# Editing a nanobody against a tail assembly chaperone

The nanobody covers a helical, methionine-rich surface of the tail assembly chaperone, bordered by loops carrying acidic residues. All structures and outcomes are computed, and none has been confirmed by experiment.

Target: MAAKNDDLRVGYDIVFADGATRKIKPLTIRQLRSFMKVMDKMQDLDTEDTTQSMSDEDIDNMVEAAAIALSKVDKELSEDSDALEDALDLRCFGALMAASMGNDPNLDQ

Starting nanobody: QVQLVESGGGLVQPGRSLRLSCAASGYRLVLVDMAWYRQAPGKQRELVASIDRYGSPDYADSVKGRFTISRDNGKNTVYLQMNSLKPEDTAVYYCNVRRKDYWGQGTQVTVSS

Co-folded model of the target and the binder:
């Protein structure tokens, strides 16, 4: 039992759009500082614009946030923005946001 | 054009469950906080539950432990699972994108024997 419980650490498996599964744990404080700064850039889009779809800037910011979250999990992917863009979709990005904050992404999310 | 469409309401007996859905079109919900409100006849609209972009929920005391809010960003949809329903839960339920004054048409939930 103890040897089989070496996975007791918090983390959630997420299937990315490239088909690979990666375990995403809550971000370190260093990652969180950078991650939240990027995510806060996207919060300004919620103000008075009732018709906006996501812009290219929103997509670029999502890719940057994902790179921060993946920097300790898949460093090579995190440093290749084109490959990362192909590995992301809105489902897995939503899951990545939840797991990065310690929330279970596999509940109806 | 942004639309929020609530569904899943109905007439149910006390103690039963319903699951409400709020599907968005014309707008991607992945980056926003979402909420469910309800309004009973003759009463003011009240916050029932909210969920932030990171999946962290919050609940009114009257529903805590019975209701669960969740989100599915791939389907651009937010849910409200309502268990152990009581007559006082009878209301029209609305979803809302937080910090925006945008509402759907609502879905009626009636809990009656």
């Amino acid at each position: 039992m103890a040897a089989k419980n070496d996975d007791l650490r918090v983390g959630y498996d997420i299937v990315f759009a490239d088909g690979a599964t990666r375990k995403i744990k809550p971000l370190t404080i260093r990652q969180l500082r950078s991650f939240m700064k990027v995510m806060d850039k996207m919060q300004d889009l919620d103000t008075e614009d009732t018709t906006q779809s996501m812009s290219d800037e929103d997509i670029d910011n999502m890719v940057e946030a994902a790179a921060i979250a993946l920097s300790k999990v898949d460093k090579e992917l995190s440093e290749d923005s084109d490959a990362l863009e192909d590995a992301l979709d809105l489902r897995c990005f939503g899951a990545l946001m939840a797991a990065s904050m310690g929330n279970d992404p596999n509940l109806d999310q | 054009q942004v639309q929020l469409v609530e569904s899943g309401g109905g007439l149910v007996q006390p103690g039963r469950s319903l699951r409400l859905s709020c599907a968005a079109s014309g707008y991607r919900l992945v980056l926003v906080d979402m909420a469910w409100y309800r309004q009973a006849p003759g009463k003011q609209r009240e916050l029932v539950a909210s969920i932030d972009r990171y999946g962290s929920p919050d609940y009114a005391d009257s529903v805590k432990g019975r209701f669960t809010i969740s989100r599915d960003n791939g389907k651009n949809t937010v849910y409200l699972q309502m268990n152990s329903l009581k007559p006082e839960d009878t209301a029209v339920y609305y979803c809302n994108v937080r910090r925006k004054d945008y509402w759907g048409q609502g879905t009626q939930v009636t809990v009656s024997s």

Numbering runs sequentially along each chain, not by an antibody scheme. Edits are always in the binder.

## p.Tyr27Arg and p.Ser56Tyr

In CDR1, Tyr27 grazes target Asp46 and Asp49; in CDR2, Ser56 brushes target Asn103. The mutant scores below the starting design. No reliable pose emerges, so neither edit can be singled out.

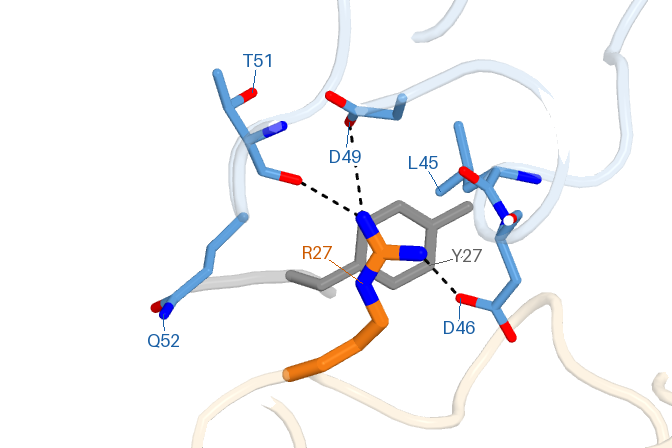
p.Tyr27Arg near target Asp46 and Asp49, with the old side chain gray, the new orange and target residues blue. Only one of the repeated predictions is pictured each time, with dashes for its possible hydrogen bonds; the text follows the consensus of the predictions, so the two can differ.

## p.Val30Tyr, p.Arg53Leu and p.Gly55Tyr

Val30 (CDR1) skims target Leu90, Phe93, Gly94 and Met97. In CDR2, Arg53 lies against target Met39 and hydrogen-bonds to its backbone, while Gly55 grazes target Asn103. The calculation disfavors the combination. Its placement is uncertain, leaving the cause open.

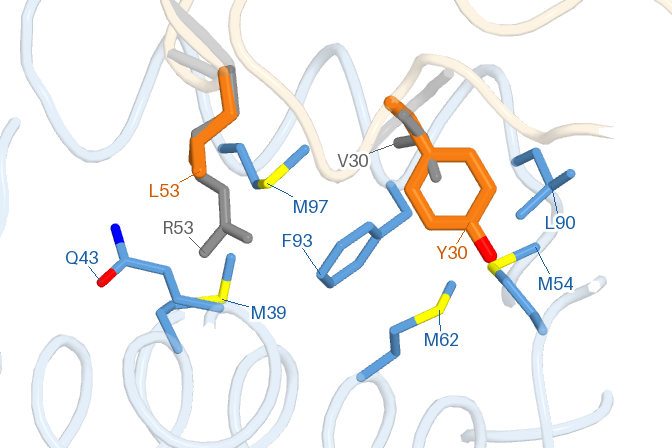
p.Val30Tyr and p.Arg53Leu overlaid on the earlier pose, near target Met39 and Leu90.

## p.Arg53Leu

Here only Arg53, the partner of target Met39, changes. The edit is predicted to impair binding. No dependable pose results, perhaps because leucine cannot supply arginine's hydrogen bond.

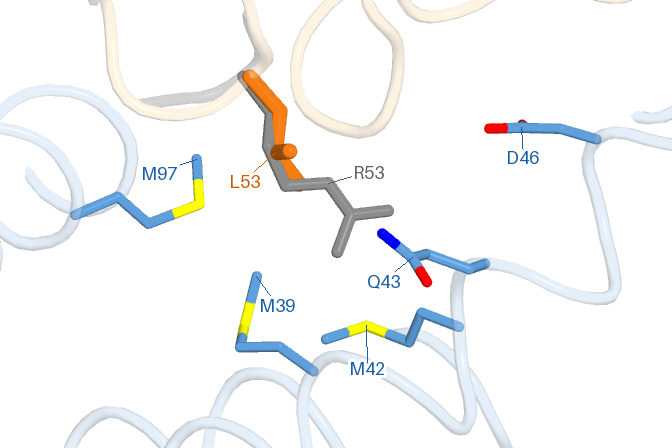
p.Arg53Leu overlaid on the earlier pose, near target Met39 and Gln43.

## p.Leu31Gln and p.Ser56Lys

Leu31 (CDR1) rests against target Met42 and Met54, and Ser56 brushes target Asn103. The modelled interface deteriorates. The pose is unresolved; polar glutamine may suit the methionines poorly, but the edits are not separated.

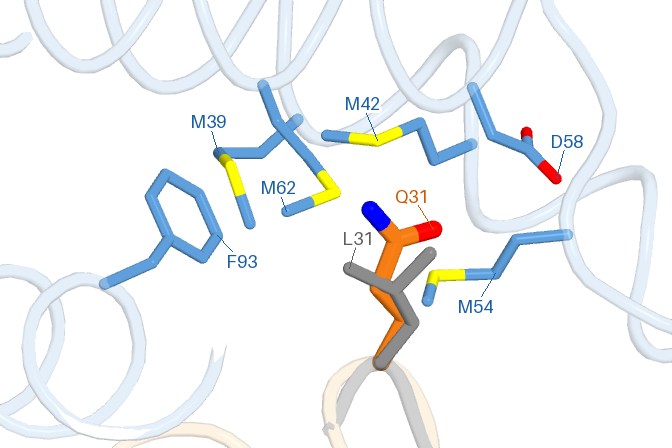
p.Leu31Gln overlaid on the earlier pose, near target Met42 and Met54.

## p.Val32Glu and p.Gly55Ile

Val32 (CDR1) sits against target Asp46, and Gly55 grazes target Asn103. This pair is expected to reduce affinity. With no trustworthy pose, repulsion between glutamate and aspartate is only one possible cause.

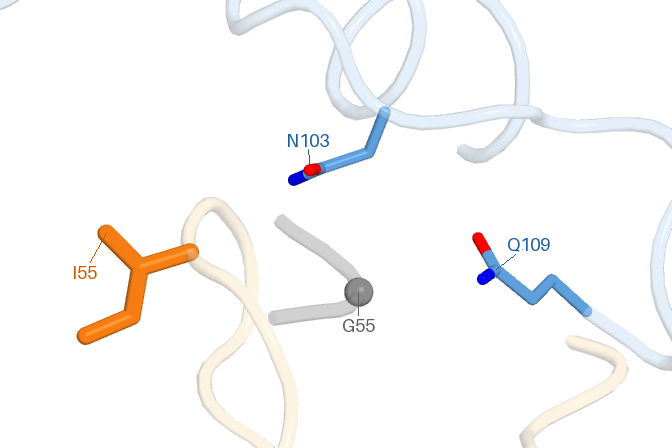
p.Gly55Ile overlaid on the earlier pose, near target Asn103.

## p.Leu31Phe and p.Tyr54Phe

Leu31 contacts target Met42 and Met54. Tyr54 (CDR2) nestles among target Met36, Met39, Met97 and Met101, its backbone hydrogen-bonding to target Asn103. The mutant scores below the starting design. It finds no convincing placement, although both replacements are hydrophobic.

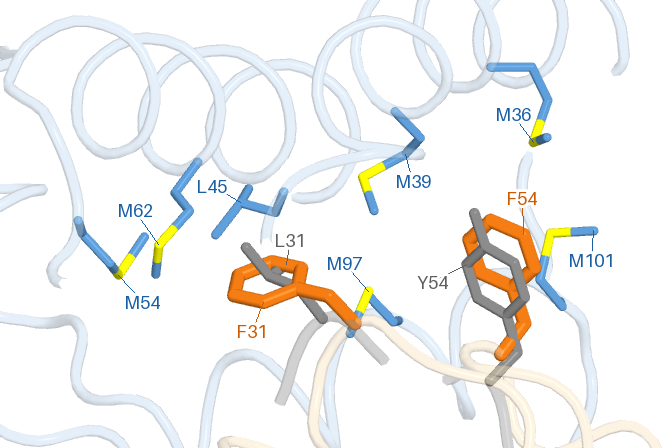
p.Leu31Phe and p.Tyr54Phe with target Met36, Met39, Met54 and Met97.

## p.Arg28Met, p.Val30Tyr and p.Ser56Lys

Arg28 (CDR1) leans on target Leu90, Val30 skims the patch around target Phe93, and Ser56 brushes target Asn103. The modelled interface improves greatly, making this the best design so far.

Met28 now meets target Ser53 and Met54, Tyr30 lies against target Met54 and Leu90, and Lys56 remains peripheral. Leu31 gives up target Met54, and Arg53 loses its hold on target Met39. Better hydrophobic coverage by CDR1 plausibly explains the gain, though no edit is isolated.

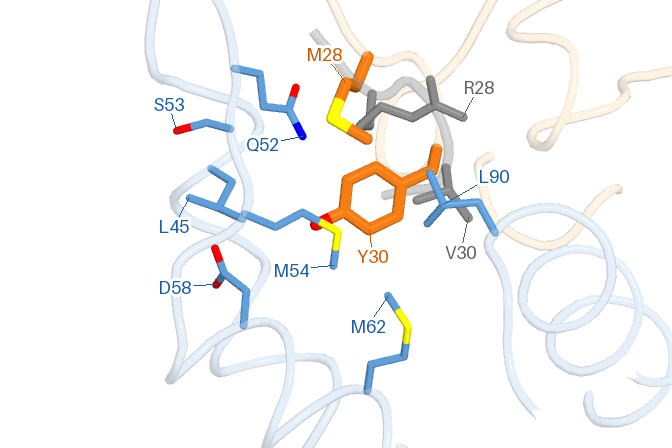
p.Arg28Met and p.Val30Tyr with target Ser53, Met54 and Leu90.

## p.Leu31Phe

Leu31 now rests against target Met42. Replacing it is predicted to impair binding severely. No reliable pose remains, suggesting that this site fits leucine better than a bulky, rigid ring.

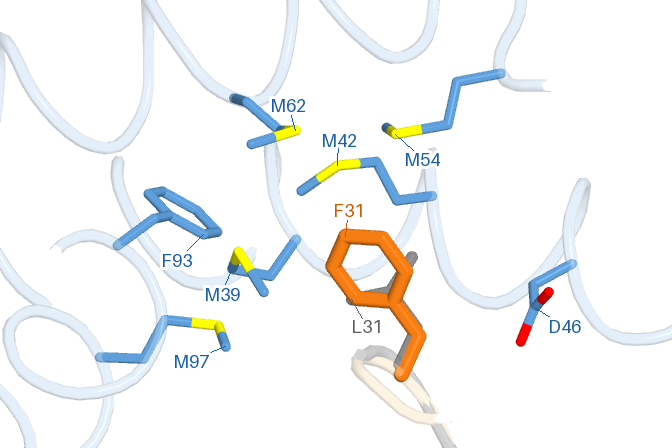
p.Leu31Phe near target Met39 and Met42.

## p.Tyr30Phe and p.Tyr54Asn

Tyr30 covers target Met54 and Leu90, while Tyr54 occupies the target's methionine cluster. The calculation strongly disfavors this mutant. Its pose is uncertain; small, polar asparagine probably fills the cluster poorly, though either edit could contribute.

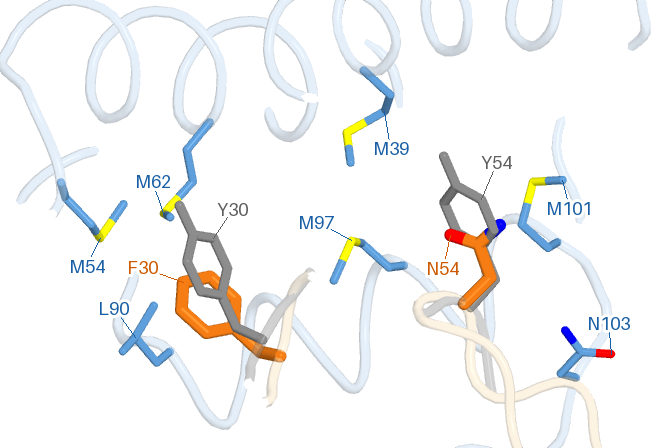
p.Tyr30Phe and p.Tyr54Asn overlaid on the earlier pose, near target Met39, Met54 and Leu90.

## p.Leu29Ile

Leu29 (CDR1) has no persistent contact with the target. The edit is expected to enhance affinity and joins the best design so far. Ile29 makes no lasting contact either, so any effect is presumably indirect, perhaps through loop shape.

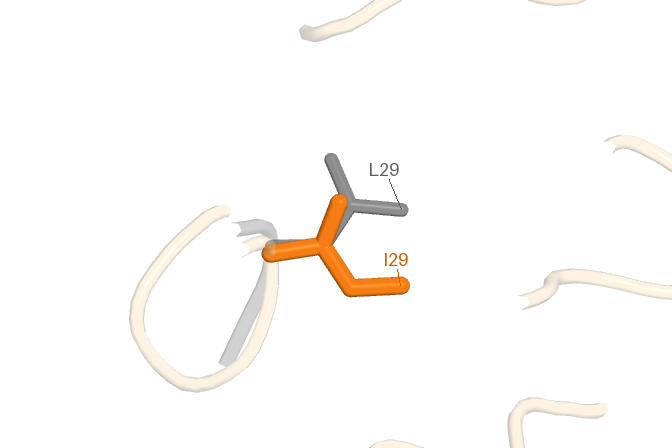
p.Leu29Ile, with no target residue close enough to draw.

## p.Tyr27Ile, p.Tyr30Asn and p.Arg53Tyr

Tyr27 grazes target Thr51 and Gln52, Tyr30 covers target Met54 and Leu90, and Arg53 skims target Met39, Met42, Gln43 and Met97. The mutant scores far below the best design so far. It cannot be placed reliably; losing the ring at position 30 is one candidate cause.

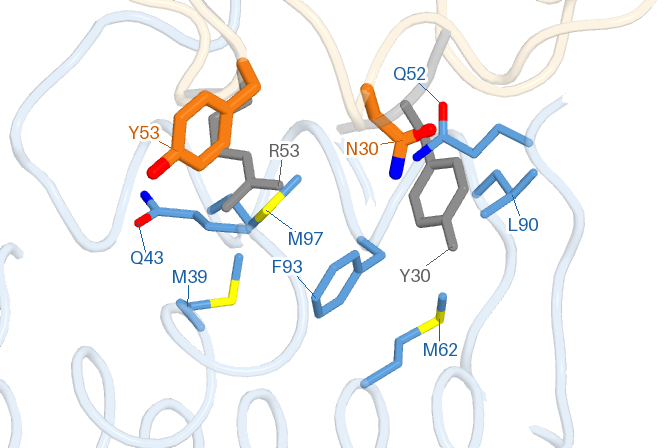
p.Tyr30Asn and p.Arg53Tyr overlaid on the earlier pose, near target Met39 and Leu90.

## p.Gly55Tyr

Gly55 lightly touches target Ala98, Asn103 and Asp104. With tyrosine here, the modelled interface deteriorates sharply.

Tyr55 reaches target Ala98, Met101 and Asn103, but the binder shifts. Arg53 and Tyr54 gain hydrogen bonds to target Met39 and Asp40, respectively, and framework Lys75 meets target Asp108. Meanwhile, Met28 and Tyr30 leave target Met54, and framework Arg19 loses its salt bridge to target Asp108. These losses apparently outweigh the gains.

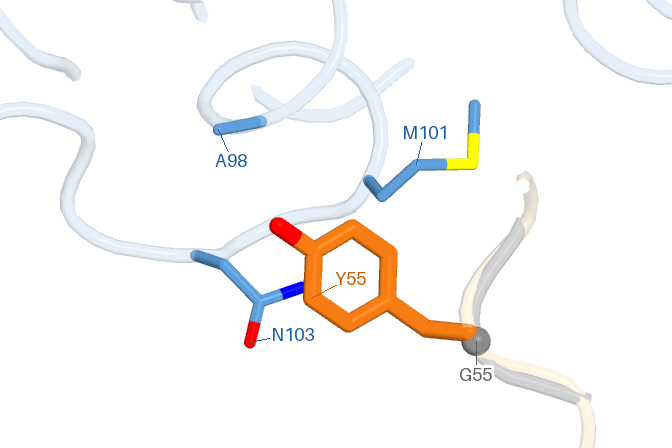
p.Gly55Tyr near target Ala98, Met101 and Asn103, with the old binder overlaid on the new pose.

## p.Arg53Leu and p.Gly55Tyr

Arg53 skims the region around target Met39 and Gln43, and Gly55 that around target Ala98. Together, the edits are predicted to improve binding greatly, and both enter the best design so far.

Leu53 rests on target Gln43, and Tyr55 lies across target Gly94, Ala98 and Pro105, whose compact shapes leave room for a ring. Tyr27 gains a hydrogen bond to target Asp46, Met28 reaches target Leu90, and Tyr30 reaches target Phe93. Binder Ser70 and Arg99 release target Asn106 and Asp46, respectively.

Leu53 may let Tyr55 settle without dislodging CDR1. The pair was disfavored earlier alongside Tyr30, so it seems also to need one or more of Met28, Ile29 and Lys56.

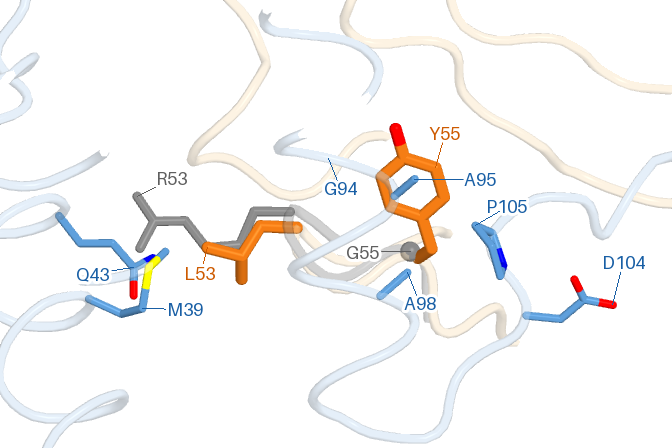
p.Arg53Leu and p.Gly55Tyr with target Gln43, Gly94, Ala98 and Pro105.

## p.Tyr54Phe

Tyr54 still contacts four target methionines and bonds through its backbone to target Asn103. Removing its hydroxyl is expected to reduce affinity markedly. No dependable pose survives. The contacts do not explain this, since phenylalanine keeps both ring and backbone.

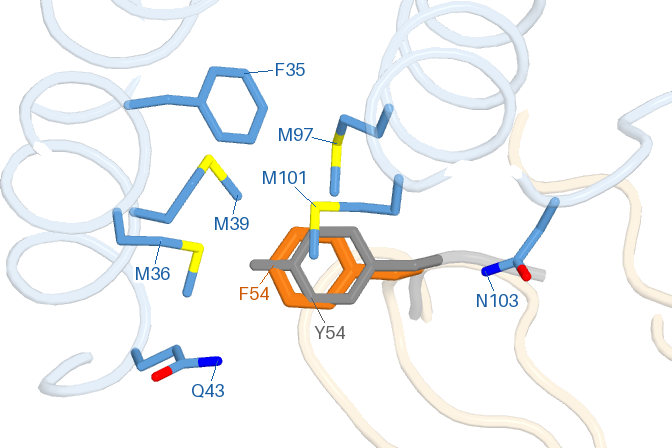
p.Tyr54Phe among target Met36, Met39, Met97 and Met101.

## p.Gly26Thr, p.Val32Lys and p.Pro57Val

Gly26 (CDR1) grazes target Thr51 and Gln52, Val32 now only brushes target Asp46, and Pro57 (CDR2) lies against target Leu107. The mutant is heavily disfavored by the calculation.

Lys32 forms a salt bridge with target Asp46, but the pose moves, Thr26 and Val57 make no stable contact, and Tyr30 loses target Met62. The new charge pair seems insufficient to offset the lost packing.

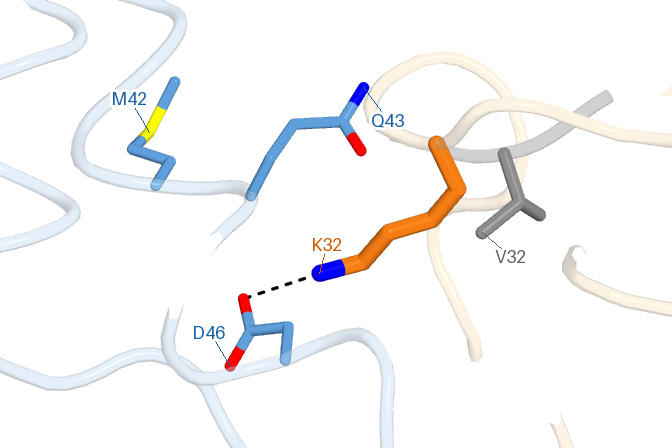
p.Val32Lys near target Met42, Gln43 and Asp46.

## p.Gly26Tyr, p.Tyr54Thr and p.Tyr102Arg

Gly26 grazes target Thr51 and Gln52, Tyr54 fills the methionine cluster, and Tyr102 (CDR3) brushes target Glu48. The modelled interface deteriorates substantially. The pose is unresolved, consistent with position 54 needing tyrosine, although the other edits may contribute.

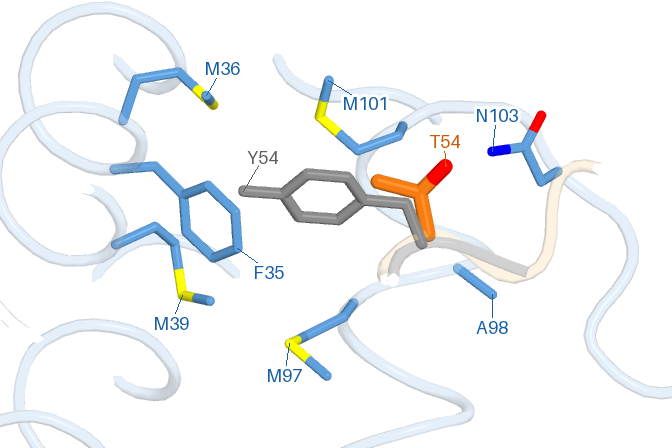
p.Tyr54Thr overlaid on the earlier pose, near target Met36, Met39, Met97 and Met101.

## p.Gly26Pro and p.Tyr55Asp

Gly26 borders target Thr51 and Gln52, while Tyr55 covers target Gly94, Ala98 and Pro105. This mutant scores far below the best design so far. No credible pose emerges; proline may constrain CDR1, and aspartate would put a charge on a nonpolar patch near target Asp104.

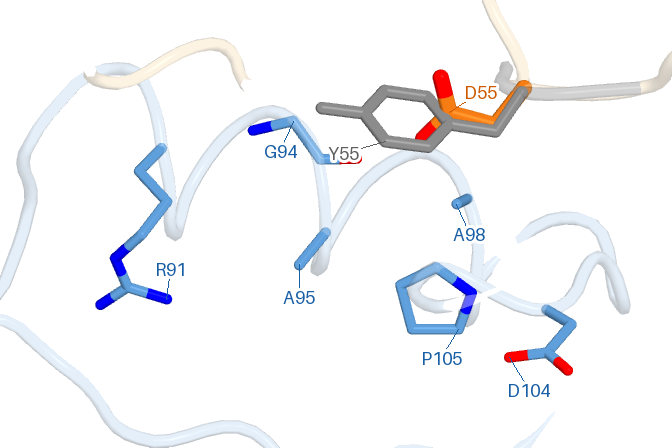
p.Tyr55Asp overlaid on the earlier pose, near target Ala98, Asp104 and Pro105.

## What the predictions favor

The best design overall carries p.Arg28Met, p.Leu29Ile, p.Val30Tyr, p.Arg53Leu, p.Gly55Tyr and p.Ser56Lys. It scores far above the start, with a confidently modelled interface.

Final nanobody: QVQLVESGGGLVQPGRSLRLSCAASGYMIYLVDMAWYRQAPGKQRELVASIDLYYKPDYADSVKGRFTISRDNGKNTVYLQMNSLKPEDTAVYYCNVRRKDYWGQGTQVTVSS

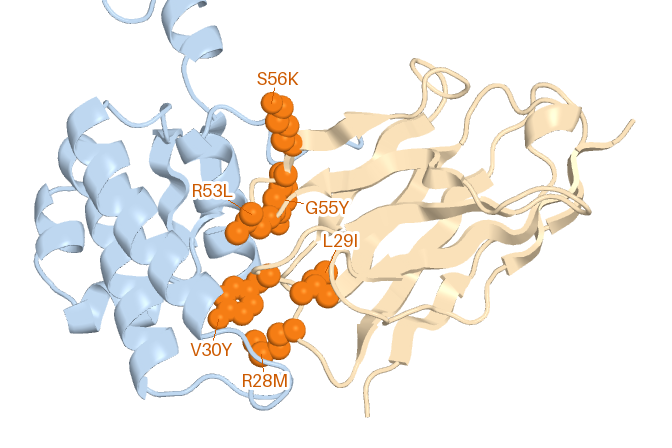
The final complex, with the target pale blue, the binder pale orange and side chains that differ from the start as orange spheres.

The predictions favor hydrophobic and aromatic coverage from CDR1 and CDR2. In CDR1, this means flexible Met28 and aromatic Tyr30 over target Met54 and Leu90, leucine at 31 against target Met42, and isoleucine at 29 away from the interface. In CDR2, it means tyrosine at 54 among target Met36, Met39, Met97 and Met101, and Tyr55 over target Gly94, Ala98 and Pro105, paired with Leu53 once the other edits are present. Around this core, binder Tyr27 bonds to target Asp46, Arg19 pairs with target Asp108, and Pro57 covers target Leu107.

The calculations disfavor phenylalanine at 31, every tested replacement of Tyr54, and Tyr55 beside Arg53. Mutants placing small polar residues at 30 or 55, charges at 32, or replacements at Gly26 also score poorly, although each carries other edits.